# Mutating a nanobody against peptide methionine sulfoxide reductase

## The starting design

The starting design is a 120-residue nanobody that sits against strands and adjoining loops of its target, peptide methionine sulfoxide reductase from Alphaproteobacteria. All structures and outcomes here are computed rather than measured, so they may be mistaken.

Target: MQAFLDRFLALPAGYSEGQYGGRRYGVSVSSSADGRRRKLYAEELGGKDHVSLNLYFLASGKPLLKPCETPQARVIDFVMGFKPAP

Starting binder: EVQLVESGGGLVQPGGSLTLSCAASGFTISTFIMAWYRQAPGKKRELVAGVDWDGDTIYMDSVKGRFTISRDNAKNSVYLQMNSLRAEDTAVYYCAAEDFSDSDTAKDYWGQGTLVTVSS

Folding the sequences together gives this model.
């Protein structure tokens, strides 16, 4: 969990492009005004794959990962393996 | 007026059971993440258990298998079933409703707390 959080929070805010598994993805990262709700949506460029998740921070600081349609294991693998373009 | 009111705290022997209740008024809990926190004397407040709007739950490690959080949106209430209680569970327990809407008016609500004492 901590490695996932470190990687996720290091992603560029807003739209960026990069690679995962040798395929290109466009990734959008956004947050609520108070920073307690974060969203990621990724779409394969020239393909049909997509990844979506919400991340909520409880008052204790405890993160709650809520994947949308994508299973949790796949969401974690994507964030850990996604390489943003320079 | 928005309120969360905890009840059900008390003195219980180790190994015993207790059910905490939290009744909400002035708002509807259906869109909140509902949680129980606790604070023992001289310690920081810590998350005990949470349940989101989909019914998905989280628990701190030391209470997994012993405590169960549940919500009843029709009764606008949340519960914590505490089994196999230990002395280290002694604390004031707080009910919280945490708002994750992206609204300027988003606000968390907290109860006043109910004391649980586990003592032989």
């Amino acid at each position: 969990m901590q490695a996932f959080l470190d990687r996720f929070l290091a992603l560029p805010a807003g739209y960026s492009e990069g690679q995962y598994g040798g395929r290109r993805y466009g990734v959008s990262v956004s947050s609520s005004a108070d920073g307690r709700r974060r969203k990621l949506y990724a779409e394969e460029l020239g393909g049909k794959d997509h990844v979506s998740l919400n991340l909520y921070f409880l008052a204790s600081g405890k993160p709650l990962l809520k994947p949308c349609e994508t299973p949790q294991a796949r969401v974690i693998d994507f964030v850990m393996g996604f390489k943003p373009a320079p | 007026e928005v309120q969360l009111v905890e009840s059900g705290g008390g003195l219980v022997q180790p190994g015993g059971s207790l059910t905490l209740s939290c009744a909400a008024s002035g708002f509807t809990i259906s869109t909140f993440i509902m949680a129980w926190y606790r604070q023992a004397p001289g310690k920081k407040r810590e998350l005990v258990a949470g349940v989101d709007w989909d019914g998905d739950t989280i628990y701190m490690d030391s209470v997994k298998g012993r405590f169960t959080i549940s919500r009843d949106n029709a009764k606008n209430s949340v519960y914590l079933q505490m089994n196999s209680l230990r002395a280290e569970d002694t604390a004031v327990y707080y009910c919280a409703a945490e708002d994750f809407s992206d609204s300027d008016t988003a606000k968390d609500y907290w109860g006043q707390g109910t004391l649980v004492t586990v003592s032989s």

Numbering is sequential along each chain, without an antibody scheme. In the binder's CDR2, Asp52, Asp54 and Asp56 form salt bridges with target Lys66. In CDR3, Glu98 and Asp108 pair with target Arg36, while Phe100 rests on target Arg36, Tyr56, Phe57 and Leu58. Binder Ile33, Trp53 and Ile58, with framework residues Tyr37, Leu47 and Trp110, cover much of the target from Tyr56 to Lys62.

Each trial mutates the parent, meaning the best design so far, and is compared with it.

## Trial 1: T105Y

Q: Does T105Y compromise binding?

A: No, it is predicted to roughly match the parent, which stays. Neither threonine nor tyrosine at this CDR3 position keeps a lasting contact with the target.

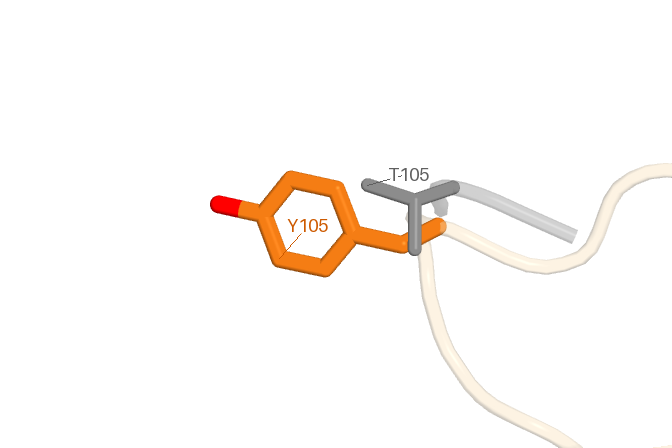
T105Y, with the old side chain gray and the new orange; target residues, blue in close-ups, are too distant to appear. Only one of the repeated predictions is pictured each time, with dashes for its possible hydrogen bonds; the discussion ignores those that don't recur across predictions.

## Trial 2: D52F and D54Q

Q: Are D52F and D54Q likely to make the binder stickier?

A: No, it is predicted to be less sticky, so neither is kept. Both aspartates pair with target Lys66 in the parent. The variant cannot be placed reliably, but losing charge around that lysine is a plausible cause.

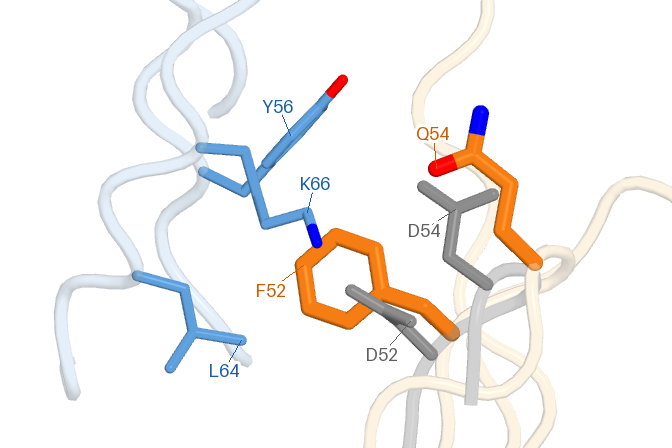
D52F and D54Q beside target Tyr56, Leu64 and Lys66.

## Trial 3: I33V and W53K

Q: If you try I33V and W53K, what should you anticipate?

A: A decline in predicted binding, so the parent stands. Its Ile33, in CDR1, touches target Leu58, and its Trp53 lies against target Tyr56. The new contacts are uncertain, though a lysine may be unwelcome near target Lys66.

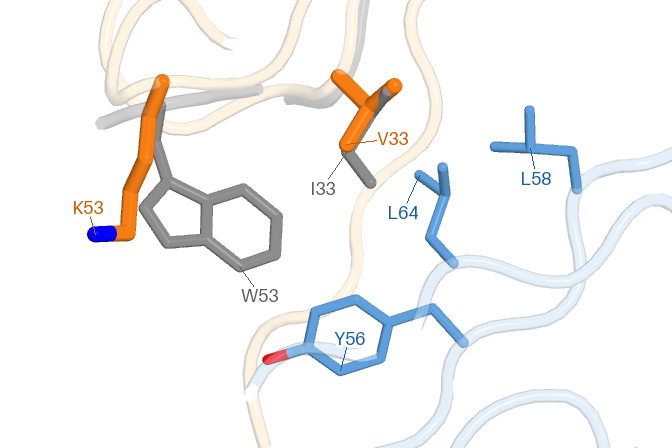
I33V and W53K with target Tyr56, Leu58 and Leu64.

## Trial 4: D54Q and E98W

Q: If the parent acquires D54Q and E98W, which way does binding move?

A: Sharply downward in the prediction, and both are dropped. The mutations remove acids that pair with target Lys66 and Arg36. No dependable pose emerges, but tryptophan may also be too bulky where Glu98 hydrogen-bonds to the backbone of target Ala59.

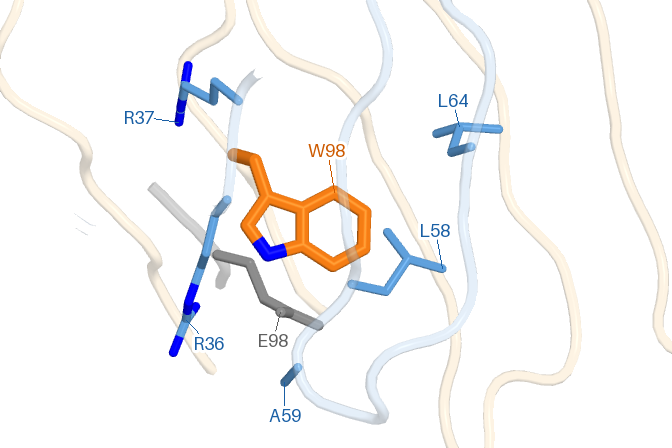
E98W among target Arg36, Leu58 and Ala59.

## Trial 5: W53Y and F100D

Q: Do W53Y and F100D make this binder stickier?

A: No, it is modelled as less sticky, and the parent remains. Both original rings touch target Tyr56. The variant's placement is unclear, but aspartate probably cannot replace Phe100 on a largely hydrophobic patch.

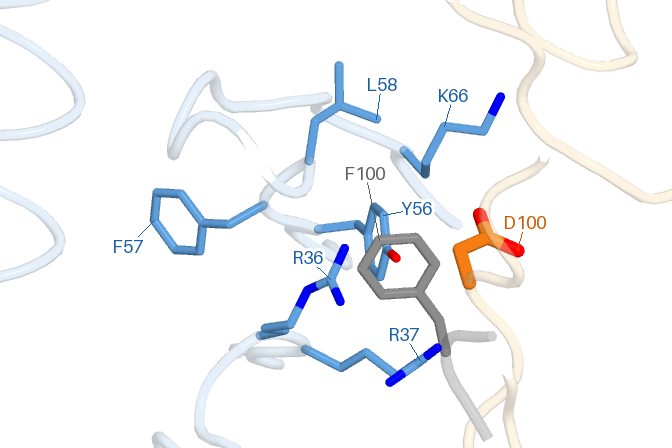
F100D with target Arg36, Tyr56, Phe57 and Leu58.

## Trial 6: W53Y and D108W

Q: Is it true that W53Y and D108W leave binding unaffected?

A: No, predicted binding drops steeply, and neither is retained. The ring against target Tyr56 shrinks, and binder Asp108's salt bridge to target Arg36 is removed. Either could matter, and there is no trustworthy pose to consult.

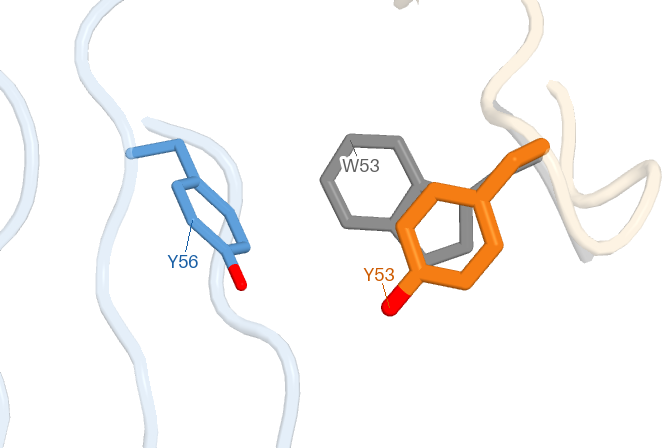
W53Y overlaid on the parent's pose, beside target Tyr56.

## Trial 7: E98W and F100D

Q: Do E98W and F100D compromise binding?

A: Yes, severely in the prediction, so both are discarded. Binder Glu98 and Phe100 each contact target Arg36 and Leu58. The new arrangement is unresolved, but replacing both probably disrupts the middle of the interface.

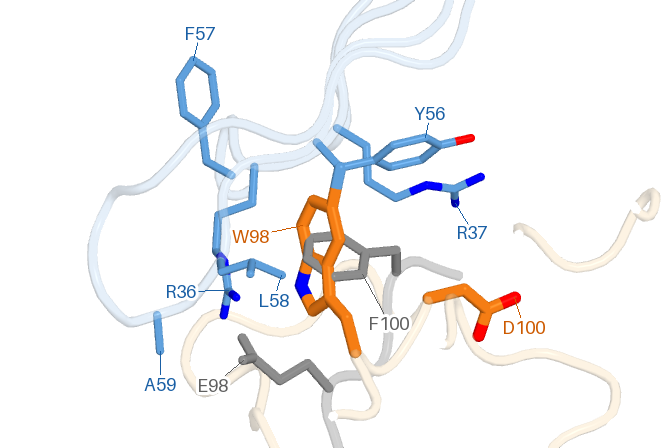
E98W and F100D with target Arg36, Tyr56, Leu58 and Ala59.

## Trial 8: E98F and F100V

Q: Are E98F and F100V likely to make the binder stickier?

A: No, it is expected to be far less sticky, and the parent stays. Without a reliable pose, chemistry offers a guess: phenylalanine lacks Glu98's polar tip, and valine would cover less of the target than Phe100.

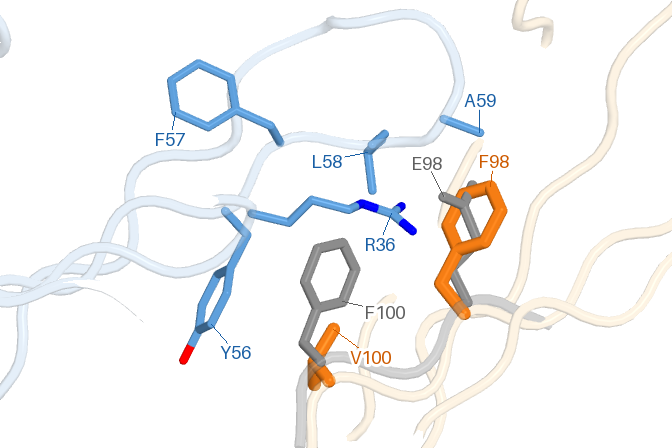
E98F and F100V overlaid on the parent's pose, near target Arg36, Tyr56 and Leu58.

## Trial 9: D54G and E98D

Q: What should you anticipate from D54G and E98D?

A: A large decline in computed binding, so neither goes forward. Glycine gives up a salt bridge to target Lys66. Asp98 keeps its charge but may be too short to reach target Ala59, though the variant's geometry is uncertain.

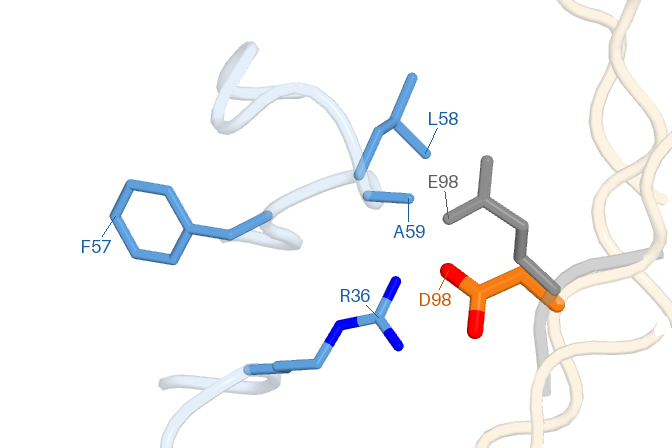
E98D overlaid on the parent's pose, near target Arg36, Leu58 and Ala59.

## Trial 10: W53M and E98Q

Q: Suppose the parent acquires W53M and E98Q. Where does binding go?

A: Probably nowhere: the prediction stays about flat, and the parent is kept. Met53 loses contact with target Tyr56. Gln98 loses the salt bridge to target Arg36, yet still touches Leu58 and hydrogen-bonds to the Ala59 backbone.

Length and hydrogen bonding may therefore matter more than charge at position 98. However, new contacts could be compensating: binder Asp104 makes backbone hydrogen bonds with target Ala33 and Asp34, and binder Thr105 meets Asp34.

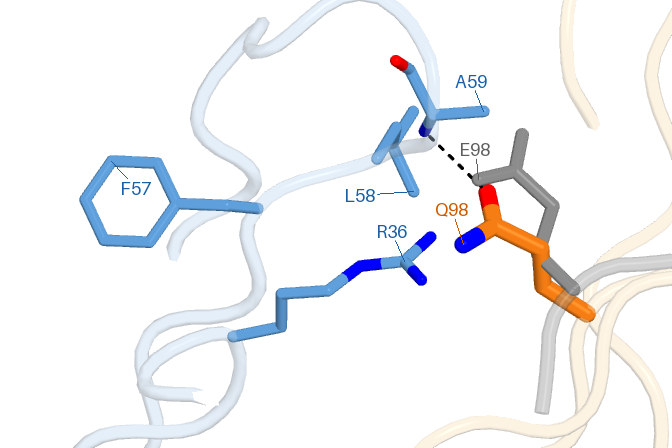
E98Q beside target Arg36, Leu58 and Ala59.

## Trial 11: E98V and F100V

Q: Do E98V and F100V make this binder stickier?

A: No, it is predicted to be much less sticky, and both are rejected. The variant has no convincing placement. Two short, nonpolar side chains presumably supply neither the hydrogen bond to target Ala59 nor Phe100's broad packing.

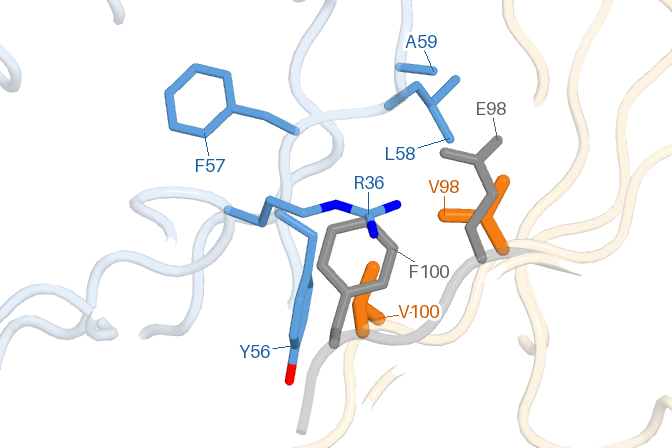
E98V and F100V with target Arg36, Tyr56, Leu58 and Ala59.

## Trial 12: I33V and I58F

Q: Is it true that I33V and I58F leave binding unaffected?

A: No, predicted binding rises, and both enter the parent. Where binder Ile58 meets only target Lys62, Phe58 also reaches target Leu58 and Leu64. The smaller Val33 eases off Leu58 and just grazes both leucines, while binder Trp53 gains contact with target Lys66. Better hydrophobic fit is plausible, but neither mutation can take sole credit.

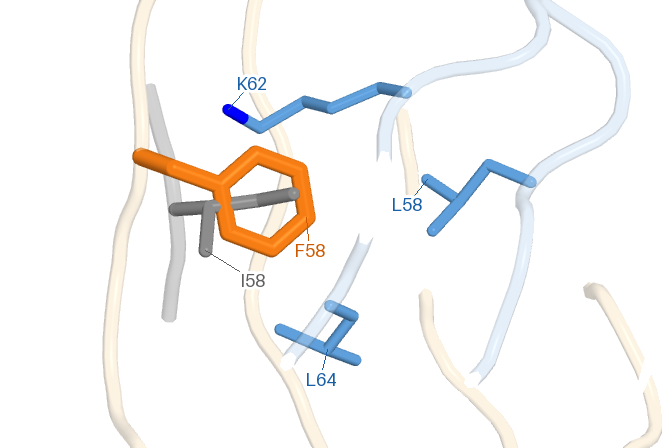
I58F with target Leu58, Lys62 and Leu64.

## Trial 13: S103P

Q: Does S103P compromise binding?

A: No, it is a predicted improvement and is carried forward. Ser103 brushes target Arg37, and Pro103 only brushes Arg37 and Ser32. Its neighbour Asp104, however, gains backbone hydrogen bonds with target Ala33 and Asp34, so proline may steady CDR3 in a suitable shape.

Elsewhere, binder Tyr37 gains a hydrogen bond to the backbone of target Ser60, while Phe58 leaves target Leu64 and Phe100 leaves target Arg37.

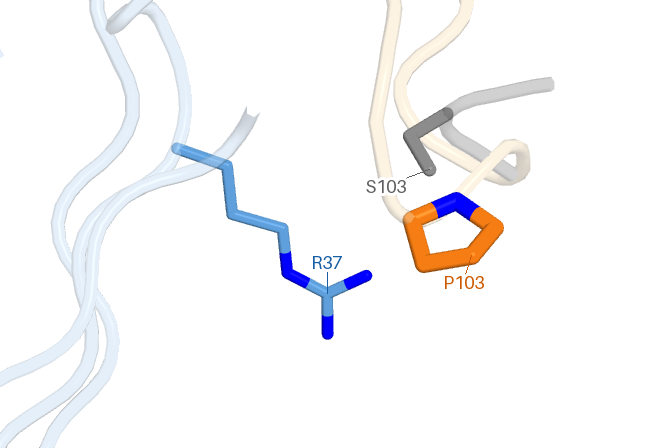
S103P beside target Arg37.

## Trial 14: F32V and T105Y

Q: Are F32V and T105Y likely to make the binder stickier?

A: Yes, it is predicted to be stickier, and both are adopted. Thr105 only skims target Asp34, whereas Tyr105 lies against Ala33 and Asp34. Binder Asp104 also gains a hydrogen bond to the Ala33 backbone.

T105Y alone changes little in trial 1, so it may depend on the proline-bearing loop. Binder position 32 has no persistent contact before or after, but F32V could help indirectly.

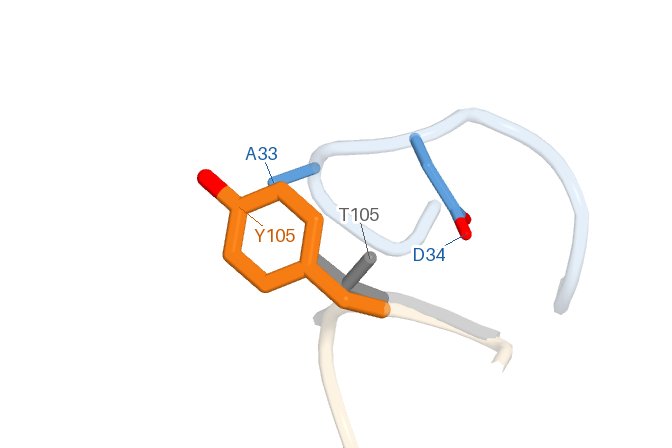
T105Y with target Ala33 and Asp34.

## Trial 15: F58I

Q: If you try F58I, what should you anticipate?

A: Essentially no change in predicted binding, so Phe58 stays. Isoleucine keeps contact with target Lys62 and loses target Leu58, suggesting that the ring is dispensable in this parent.

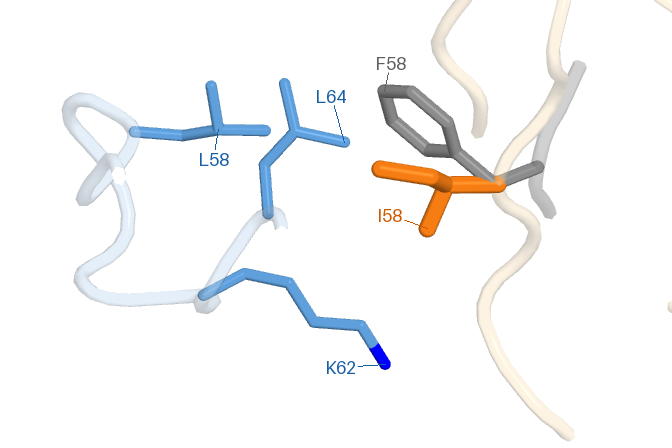
F58I with target Leu58, Lys62 and Leu64.

## Trial 16: D104G and A106T

Q: If the parent acquires D104G and A106T, which way does binding move?

A: Downward, by prediction, and neither is kept. Gly104 has a backbone hydrogen bond with target Ala33, but lacks Asp104's packing there and its bond to target Asp34. Thr106 preserves alanine's contacts with target Asp34 and Arg36 and adds a hydrogen bond to Asp34. Binder Phe100 loses its packing on target Arg36 and gains a backbone hydrogen bond to Arg37. Glycine may loosen the loop, though the two effects cannot be separated.

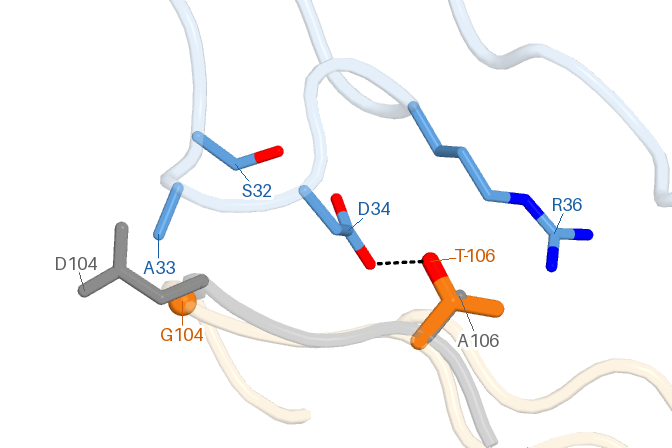
D104G and A106T with target Ser32, Ala33, Asp34 and Arg36.

## The resulting design

The best design comes from trial 14 and carries F32V, I33V, I58F, S103P and T105Y. It is predicted to bind far better than the start, with moderate confidence in its modelled interface.

Final binder: EVQLVESGGGLVQPGGSLTLSCAASGFTISTVVMAWYRQAPGKKRELVAGVDWDGDTFYMDSVKGRFTISRDNAKNSVYLQMNSLRAEDTAVYYCAAEDFSDPDYAKDYWGQGTLVTVSS

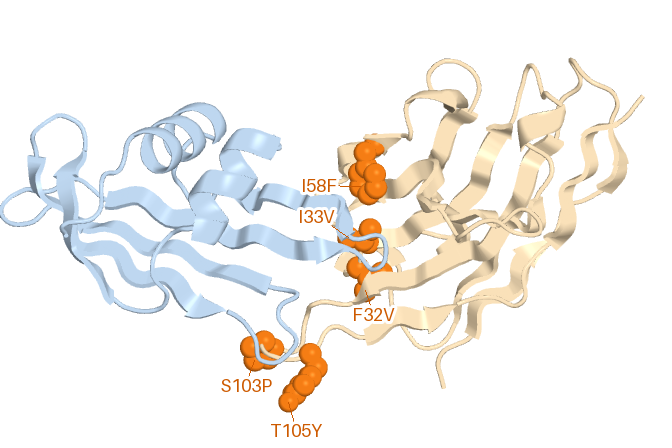
The final complex, with the target pale blue, the binder pale orange and the mutated side chains as orange spheres.

## What this target wants

The predictions favor binder aspartates at 52, 54 and 56 around target Lys66, and at 108 facing target Arg36. Position 98 appears to need glutamate's reach and a polar tip for the backbone of target Ala59, which glutamine can also offer. Phe100 suits the patch around target Tyr56 and Leu58, flanked by hydrophobic binder residues at 33, 53 and 58, where the last can be isoleucine or phenylalanine. Against the target loop bearing Ala33 and Asp34, the favored CDR3 stretch is Pro103, Asp104, Tyr105 and Ala106.

The predictions disfavor stripping the CDR2 acids, lysine at 53, shorter or hydrophobic residues at 98, aspartate or valine at 100, tryptophan at 108, and Gly104 together with Thr106. All these warnings come from paired mutations, so each is tentative for any single position.